The target is the bacterial localization factor PodJL, or possibly one domain of it. Its site is a mostly helical surface where aromatic and aliphatic side chains lie among charged ones. The binder is a 64-residue, three-helix minibinder. All structures and binding outcomes here come from computational prediction, not from experiment.

Target sequence: MSIKRMLLLVGLSVLFAGCSTSRFYGSNSTAYSDSSAKSMGVRYLLGRGVEQSNEKAFYYFNQAAKDGDPFAQNEIAYMYAAGKGTARDYSKAFDWYKKAAAQGLASAQYNVGLFYLHGLGTPADKSQARMWFQKSAAHGFEPARVALSR

Starting binder sequence: MKEKKILKKIFSSRLKFLLKYIKKENKKNGKFKEDIQNIYNQAKSLDFDEEEFYKAIEKVLEEE

At the start, the binder's first helix runs from the target's Arg88 and Tyr90, past Tyr78 and Glu75, to Arg48. Its second helix meets the target's Leu45, Leu46 and Arg48. Each candidate carries substitutions in the working design, the best binder so far, and is compared with it.

## Candidate 1

Binding after glutamate 58 to glycine and glutamate 63 to aspartate is predicted to be about the same. The pose shifts, Gly58 grazes the target's Met6, and the shorter Asp63 loses contact with the target's Glu142. That pairing of acids probably offers little to lose.

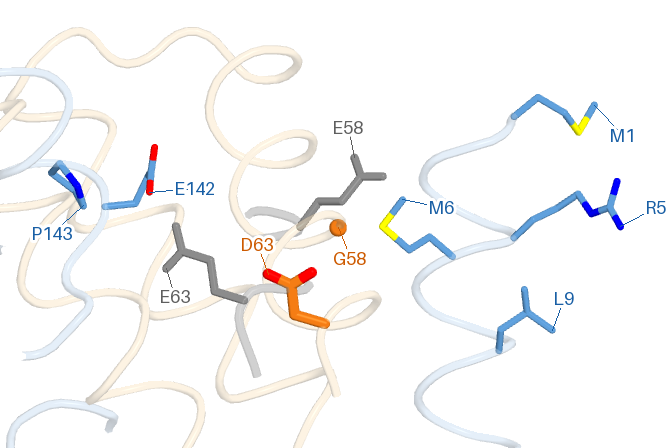
Glutamate 58 to glycine and glutamate 63 to aspartate near Met6 and Glu142, with old side chains gray, new ones orange and target residues blue. These views use one predicted model apiece and draw its polar contacts as dashes; the text follows the consensus of the predictions, so the two can differ.

## Candidate 2

With phenylalanine 11 to isoleucine, glutamate 25 to proline and lysine 55 to glutamate, the binder is expected to underperform the working design. No reliable pose emerges. Phe11 ordinarily rests against the target's Tyr78, Glu25 lies near the target's Asp34, and Lys55 has no steady partner. Proline may disrupt the first helix, though its effect is not isolated.

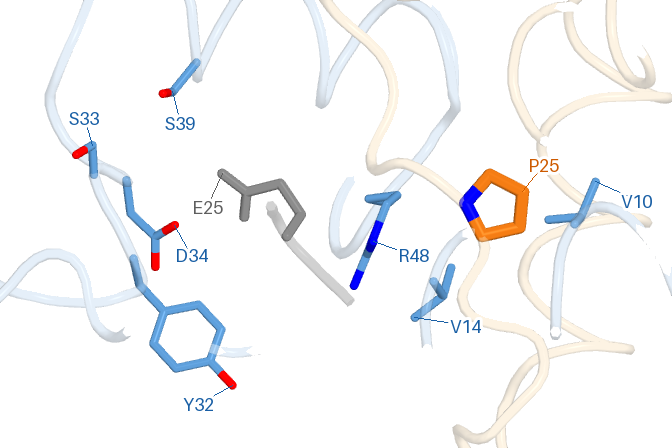
Glutamate 25 to proline, overlaid on the earlier pose, near the target's Asp34 and Arg48.

## Candidate 3

Predicted engagement by the glutamate 3 to glycine, leucine 7 to isoleucine variant holds steady. Gly3 gives up a salt bridge to the target's Arg88 and a hydrogen bond to its Tyr90, which suggests neither is essential. Ile7 keeps the hydrophobic contact with the target's Ala81 and adds Ala82.

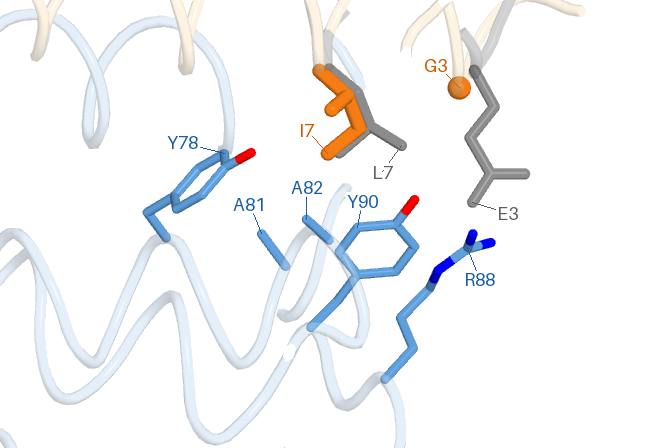
Leucine 7 to isoleucine and glutamate 3 to glycine beside the target's Ala81, Ala82, Arg88 and Tyr90.

## Candidate 4

It would seem that arginine 14 to glutamine, lysine 24 to arginine and aspartate 35 to isoleucine leave predicted affinity far lower. The model cannot place this binder confidently. Lys24 has no steady partner, but Arg14 forms a salt bridge with the target's Glu75, and Asp35 with its Arg48. Neutral replacements can form neither, a plausible cause.

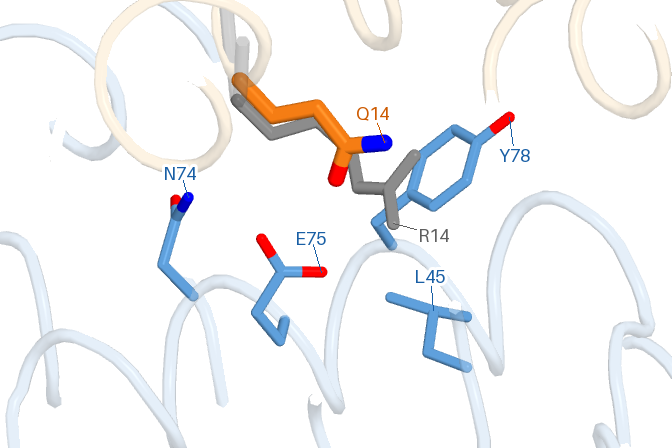
Arginine 14 to glutamine near the target's Glu75 and Tyr78.

## Candidate 5

The computed effect on binding of isoleucine 10 to serine, phenylalanine 11 to leucine, aspartate 35 to lysine and glutamate 51 to glycine is strongly negative. The pose is uncertain. Serine removes hydrophobic bulk that meets the target's Asn111 and Phe115, while lysine puts a positive charge where an acid pairs with the target's Arg48. Either could contribute.

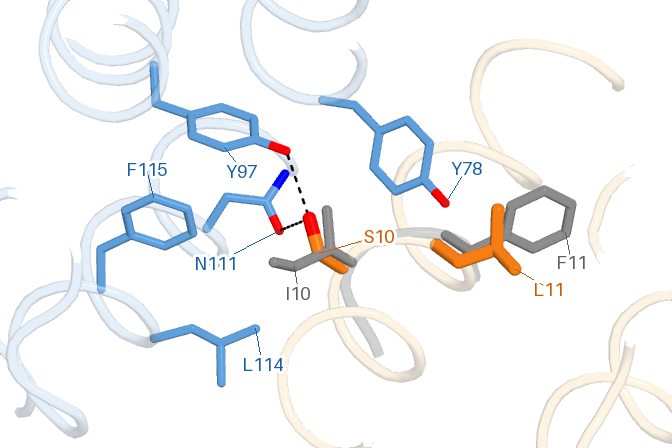
Isoleucine 10 to serine and phenylalanine 11 to leucine near the target's Tyr78, Asn111 and Phe115.

## Candidate 6

Binding after lysine 20 to isoleucine and glutamine 42 to isoleucine is predicted to fall. There is no trustworthy pose. Isoleucine's side chain cannot reproduce Gln42's hydrogen bond to the backbone of the target's Leu45. Lys20 has no steady target contact, so contacts cannot explain any part it plays.

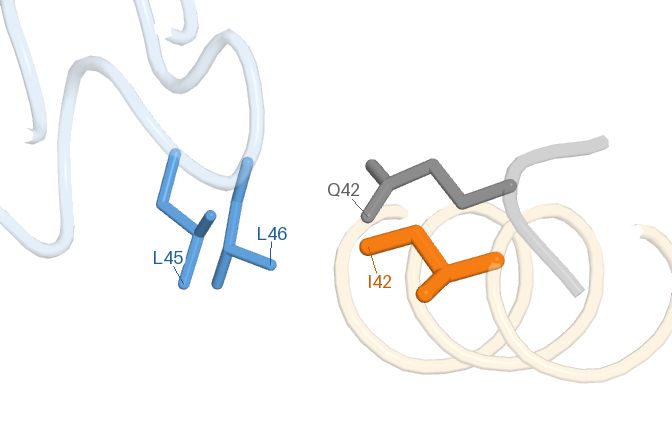
Glutamine 42 to isoleucine beside the target's Leu45 and Leu46.

## Candidate 7

With arginine 14 to methionine, lysine 20 to valine, glutamate 25 to lysine and phenylalanine 32 to isoleucine, the modelled binder trails the working design. Its placement is unresolved. Methionine is long like arginine but has no charge for the target's Glu75. Lys25 removes a like-charge pairing with the target's Asp34, evidently without rescuing the combination.

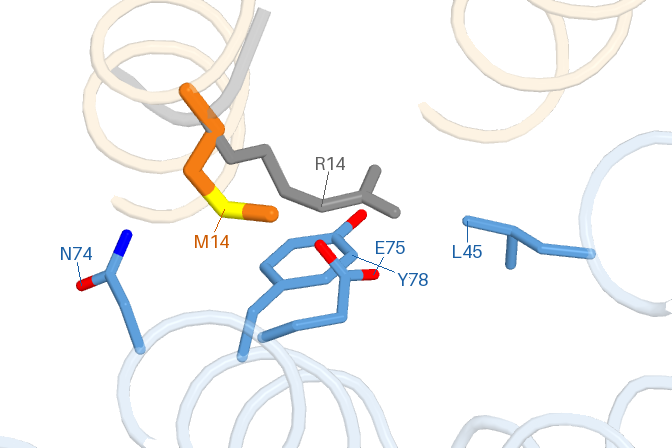
Arginine 14 to methionine near the target's Glu75 and Tyr78.

## Candidate 8

Predicted engagement by the variant with phenylalanine 11 to proline, phenylalanine 17 to tyrosine, glutamate 51 to methionine and isoleucine 57 to threonine wanes sharply. No dependable pose is found. Phe11 and Phe17 ordinarily meet the target's Tyr78 and Phe71, while the other two lack steady partners. Proline, unable to donate a helical backbone hydrogen bond, is the likeliest suspect.

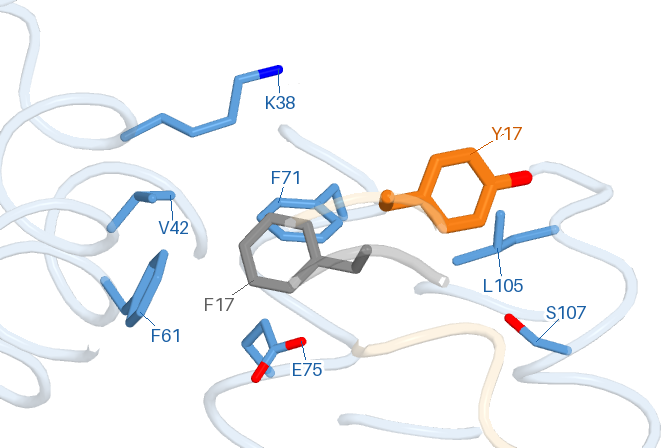
Phenylalanine 17 to tyrosine near the target's Phe71 and Ser107.

## Candidate 9

It would seem that isoleucine 10 to valine and glutamine 42 to glutamate leave modelled affinity where it was. Val10 keeps the target's Asn111 and trades Phe115 for Tyr97, so a smaller hydrophobe appears acceptable. Glu42 leaves the target's Leu45 for Lys84. Losing the backbone hydrogen bond is therefore tolerable here, and may not alone explain candidate 6.

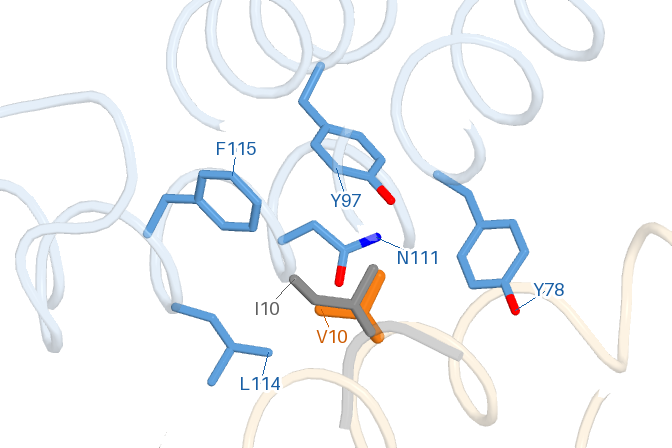
Isoleucine 10 to valine among the target's Tyr97, Asn111 and Phe115.

## Candidate 10

The predicted effect of phenylalanine 11 to leucine, asparagine 26 to glycine and glutamate 51 to aspartate is neutral. In a shifted pose, Gly26 loses a hydrogen bond to the target's Arg48, and Asp51 gains a salt bridge to its Arg5. Leu11 still meets the target's Tyr78, suggesting that an aromatic ring is optional and that candidate 5 suffers mainly from its other substitutions.

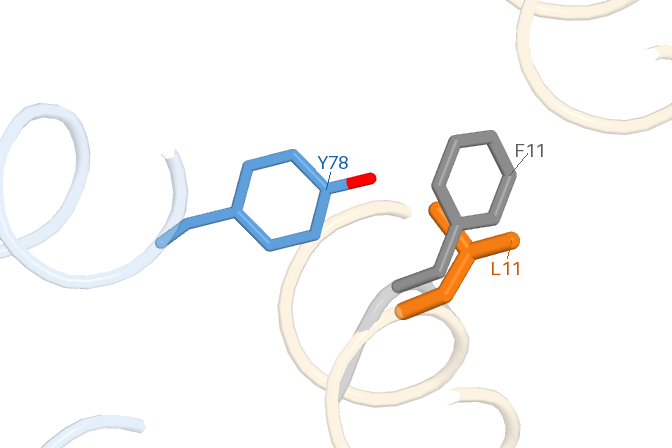
Phenylalanine 11 to leucine against the target's Tyr78.

## Candidate 11

Binding after arginine 14 to serine, phenylalanine 32 to arginine, glutamate 51 to glutamine and leucine 61 to methionine is predicted to weaken. The pose is unreliable. Of the original residues, only Arg14 steadily touches the target, at Glu75 and Tyr78. Each replacement of it accompanies a decline, which implicates the long, positive side chain without isolating it.

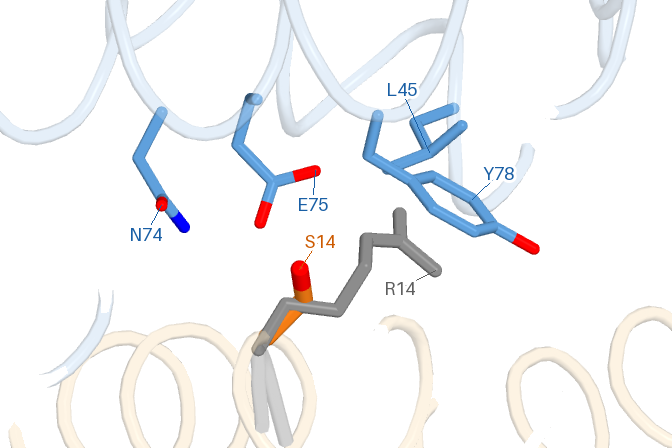
Arginine 14 to serine near the target's Glu75 and Tyr78.

## Candidate 12

With glutamate 3 to lysine and glutamate 63 to arginine, the binder is expected to match the working design. Lys3 stays against the target's Tyr90 without the Arg88 salt bridge, and Arg63 leaves the target's Glu142 despite their opposite charges. Charge seems to matter little at either position.

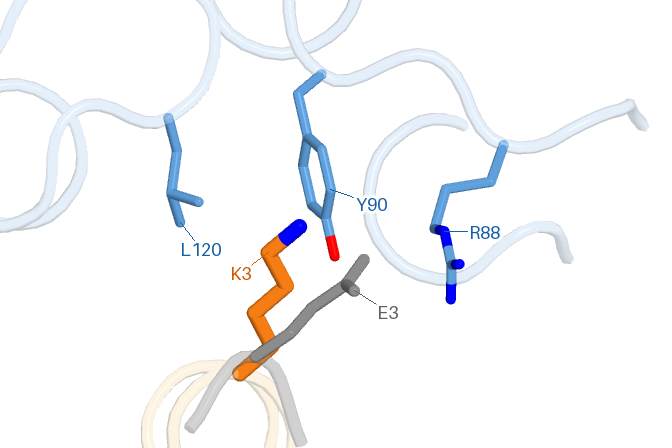
Glutamate 3 to lysine near the target's Arg88 and Tyr90.

## Candidate 13

Computed engagement by the glutamate 3 to leucine, lysine 33 to proline variant is essentially unchanged. Leu3 keeps only a nonpolar contact with the target's Tyr90, again suggesting a permissive position. Neither residue at binder position 33 steadily touches the target. The working design remains the starting sequence.

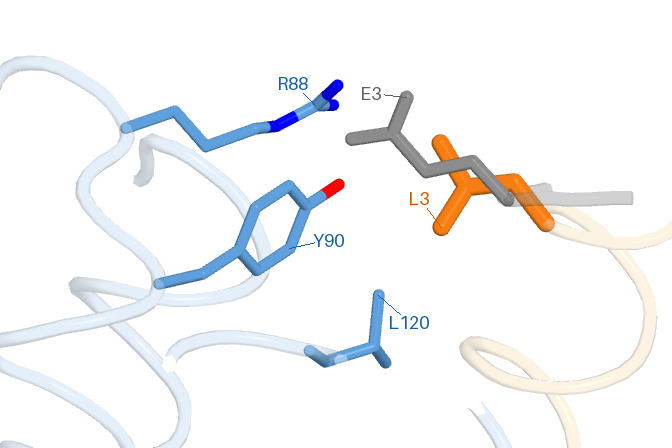
Glutamate 3 to leucine near the target's Arg88 and Tyr90.

## Candidate 14

It would seem that phenylalanine 17 to aspartate, lysine 20 to arginine and lysine 33 to glutamate leave predicted affinity higher. Asp17 keeps contact with the target's Phe71 and adds a hydrogen bond to Ser107, so this spot may suit a small polar group. Arg20 has no steady partner, while Glu33 now meets the target's Leu8 and Leu12.

The pose shifts, pairing the binder's Glu25 with the target's Arg48 and bringing the binder's Ile39 against the target's Leu46. The credit cannot be divided, and all three substitutions enter the working design.

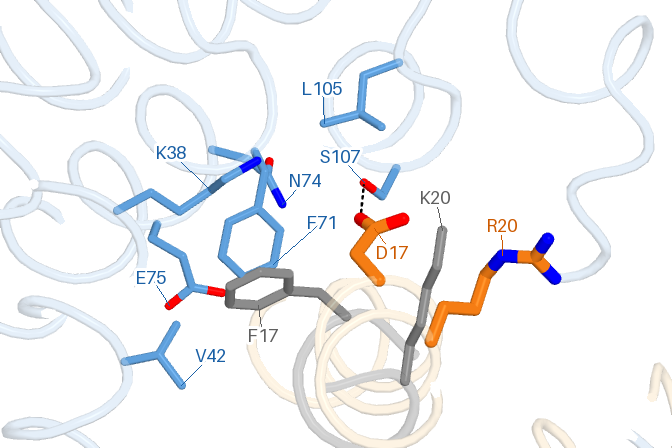
Phenylalanine 17 to aspartate and lysine 20 to arginine near the target's Phe71 and Ser107.

## Candidate 15

The modelled effect on binding of lysine 24 to tyrosine, glutamate 25 to serine, isoleucine 39 to serine and glutamate 50 to lysine is negative. In a shifted pose, Tyr24 gains the target's Tyr32 and Lys50 loses a faint contact with its Lys4. Ser25 reduces the salt bridge with the target's Arg48 to a hydrogen bond, and Ser39 only brushes its Leu46. These losses probably outweigh the new aromatic contact.

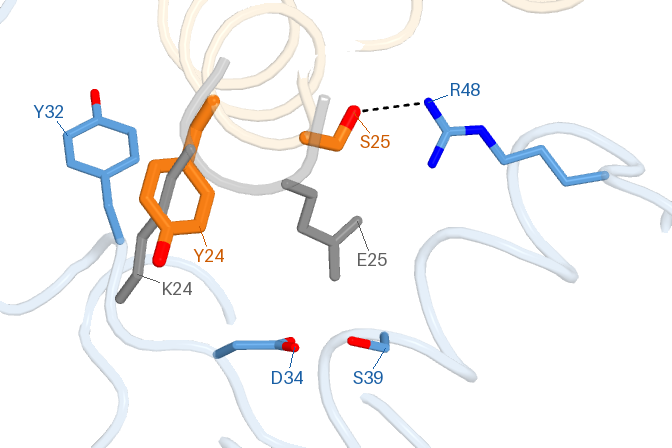
Glutamate 25 to serine and lysine 24 to tyrosine near the target's Tyr32, Asp34 and Arg48.

## Candidate 16

Binding after isoleucine 10 to leucine, lysine 31 to glycine, serine 45 to glutamate and tyrosine 54 to isoleucine is predicted to improve. Leu10 keeps the target's Tyr78, Asn111 and Phe115 and adds Tyr97, perhaps fitting this aromatic pocket better. Glu45 turns a glancing contact with the target's Lys84 into a salt bridge. As the pose shifts, Ile54 meets the target's Met1 instead of Lys4, while Gly31, in a loop, has no steady partner. All four are carried forward, none tested alone.

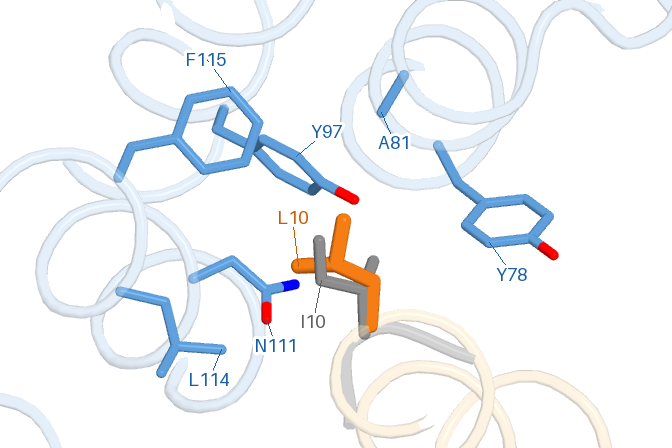
Isoleucine 10 to leucine among the target's Tyr78, Tyr97, Asn111 and Phe115.

## Candidate 17

With isoleucine 6 to leucine and asparagine 38 to lysine, the binder is predicted to outbind the working design. Leu6 keeps the target's Leu120 and exchanges His118 for Tyr90. The binder's Lys38 hydrogen-bonds to the backbone of the target's Gly47 as well as Leu46, plausibly through its longer reach. The pose shifts, bringing the binder's Phe53 against the target's Ile3, and the binder's Ile57 and Leu61 against its Met6. This added hydrophobic contact may help too, and both substitutions are kept.

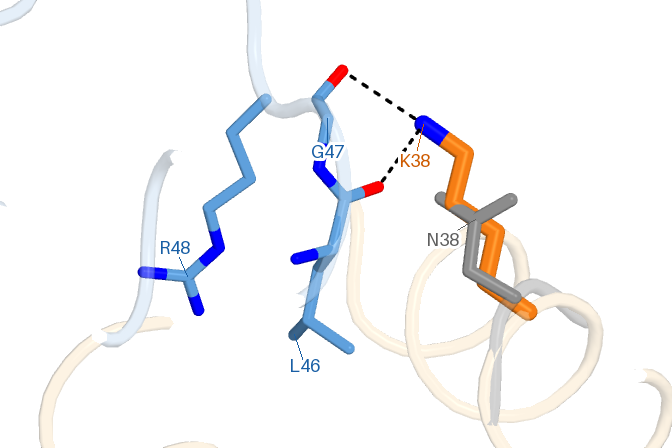
Asparagine 38 to lysine beside the target's Leu46, Gly47 and Arg48.

## What the target asks of a binder

Candidate 17 is the best design overall, with a confidently modelled interface and predicted binding far better than the start's. It combines the substitutions of candidates 14, 16 and 17.

Final binder sequence: MKEKKLLKKLFSSRLKDLLRYIKKENKKNGGFEEDIQKIYNQAKELDFDEEEFIKAIEKVLEEE

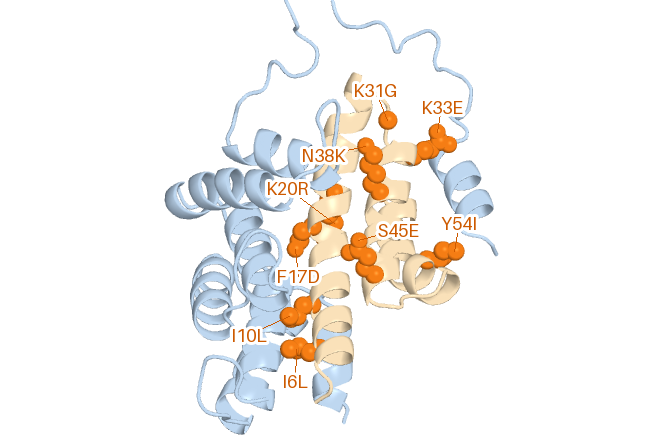
The final complex, with the target pale blue, the binder pale orange and side chains that differ from the start as orange spheres.

The predictions favor hydrophobic side chains at binder position 10, in the target's aromatic pocket, at 11 against Tyr78, and at 39 against Leu46. The binder's third helix adds nonpolar contact with the target's Ile3 and Met6.

They also favor matched charges: arginine at binder position 14 for the target's Glu75, acids at 25 and 35 for Arg48, and glutamate at 45 for Lys84. The binder's Asp17 and Lys38 supply hydrogen bonds, while its positions 3 and 63 are permissive.

The predictions argue against proline within the first helix, serine at the hydrophobic positions, and removing the charges that face the target's Glu75 and Arg48. Because substitutions come in groups, each preference remains an inference.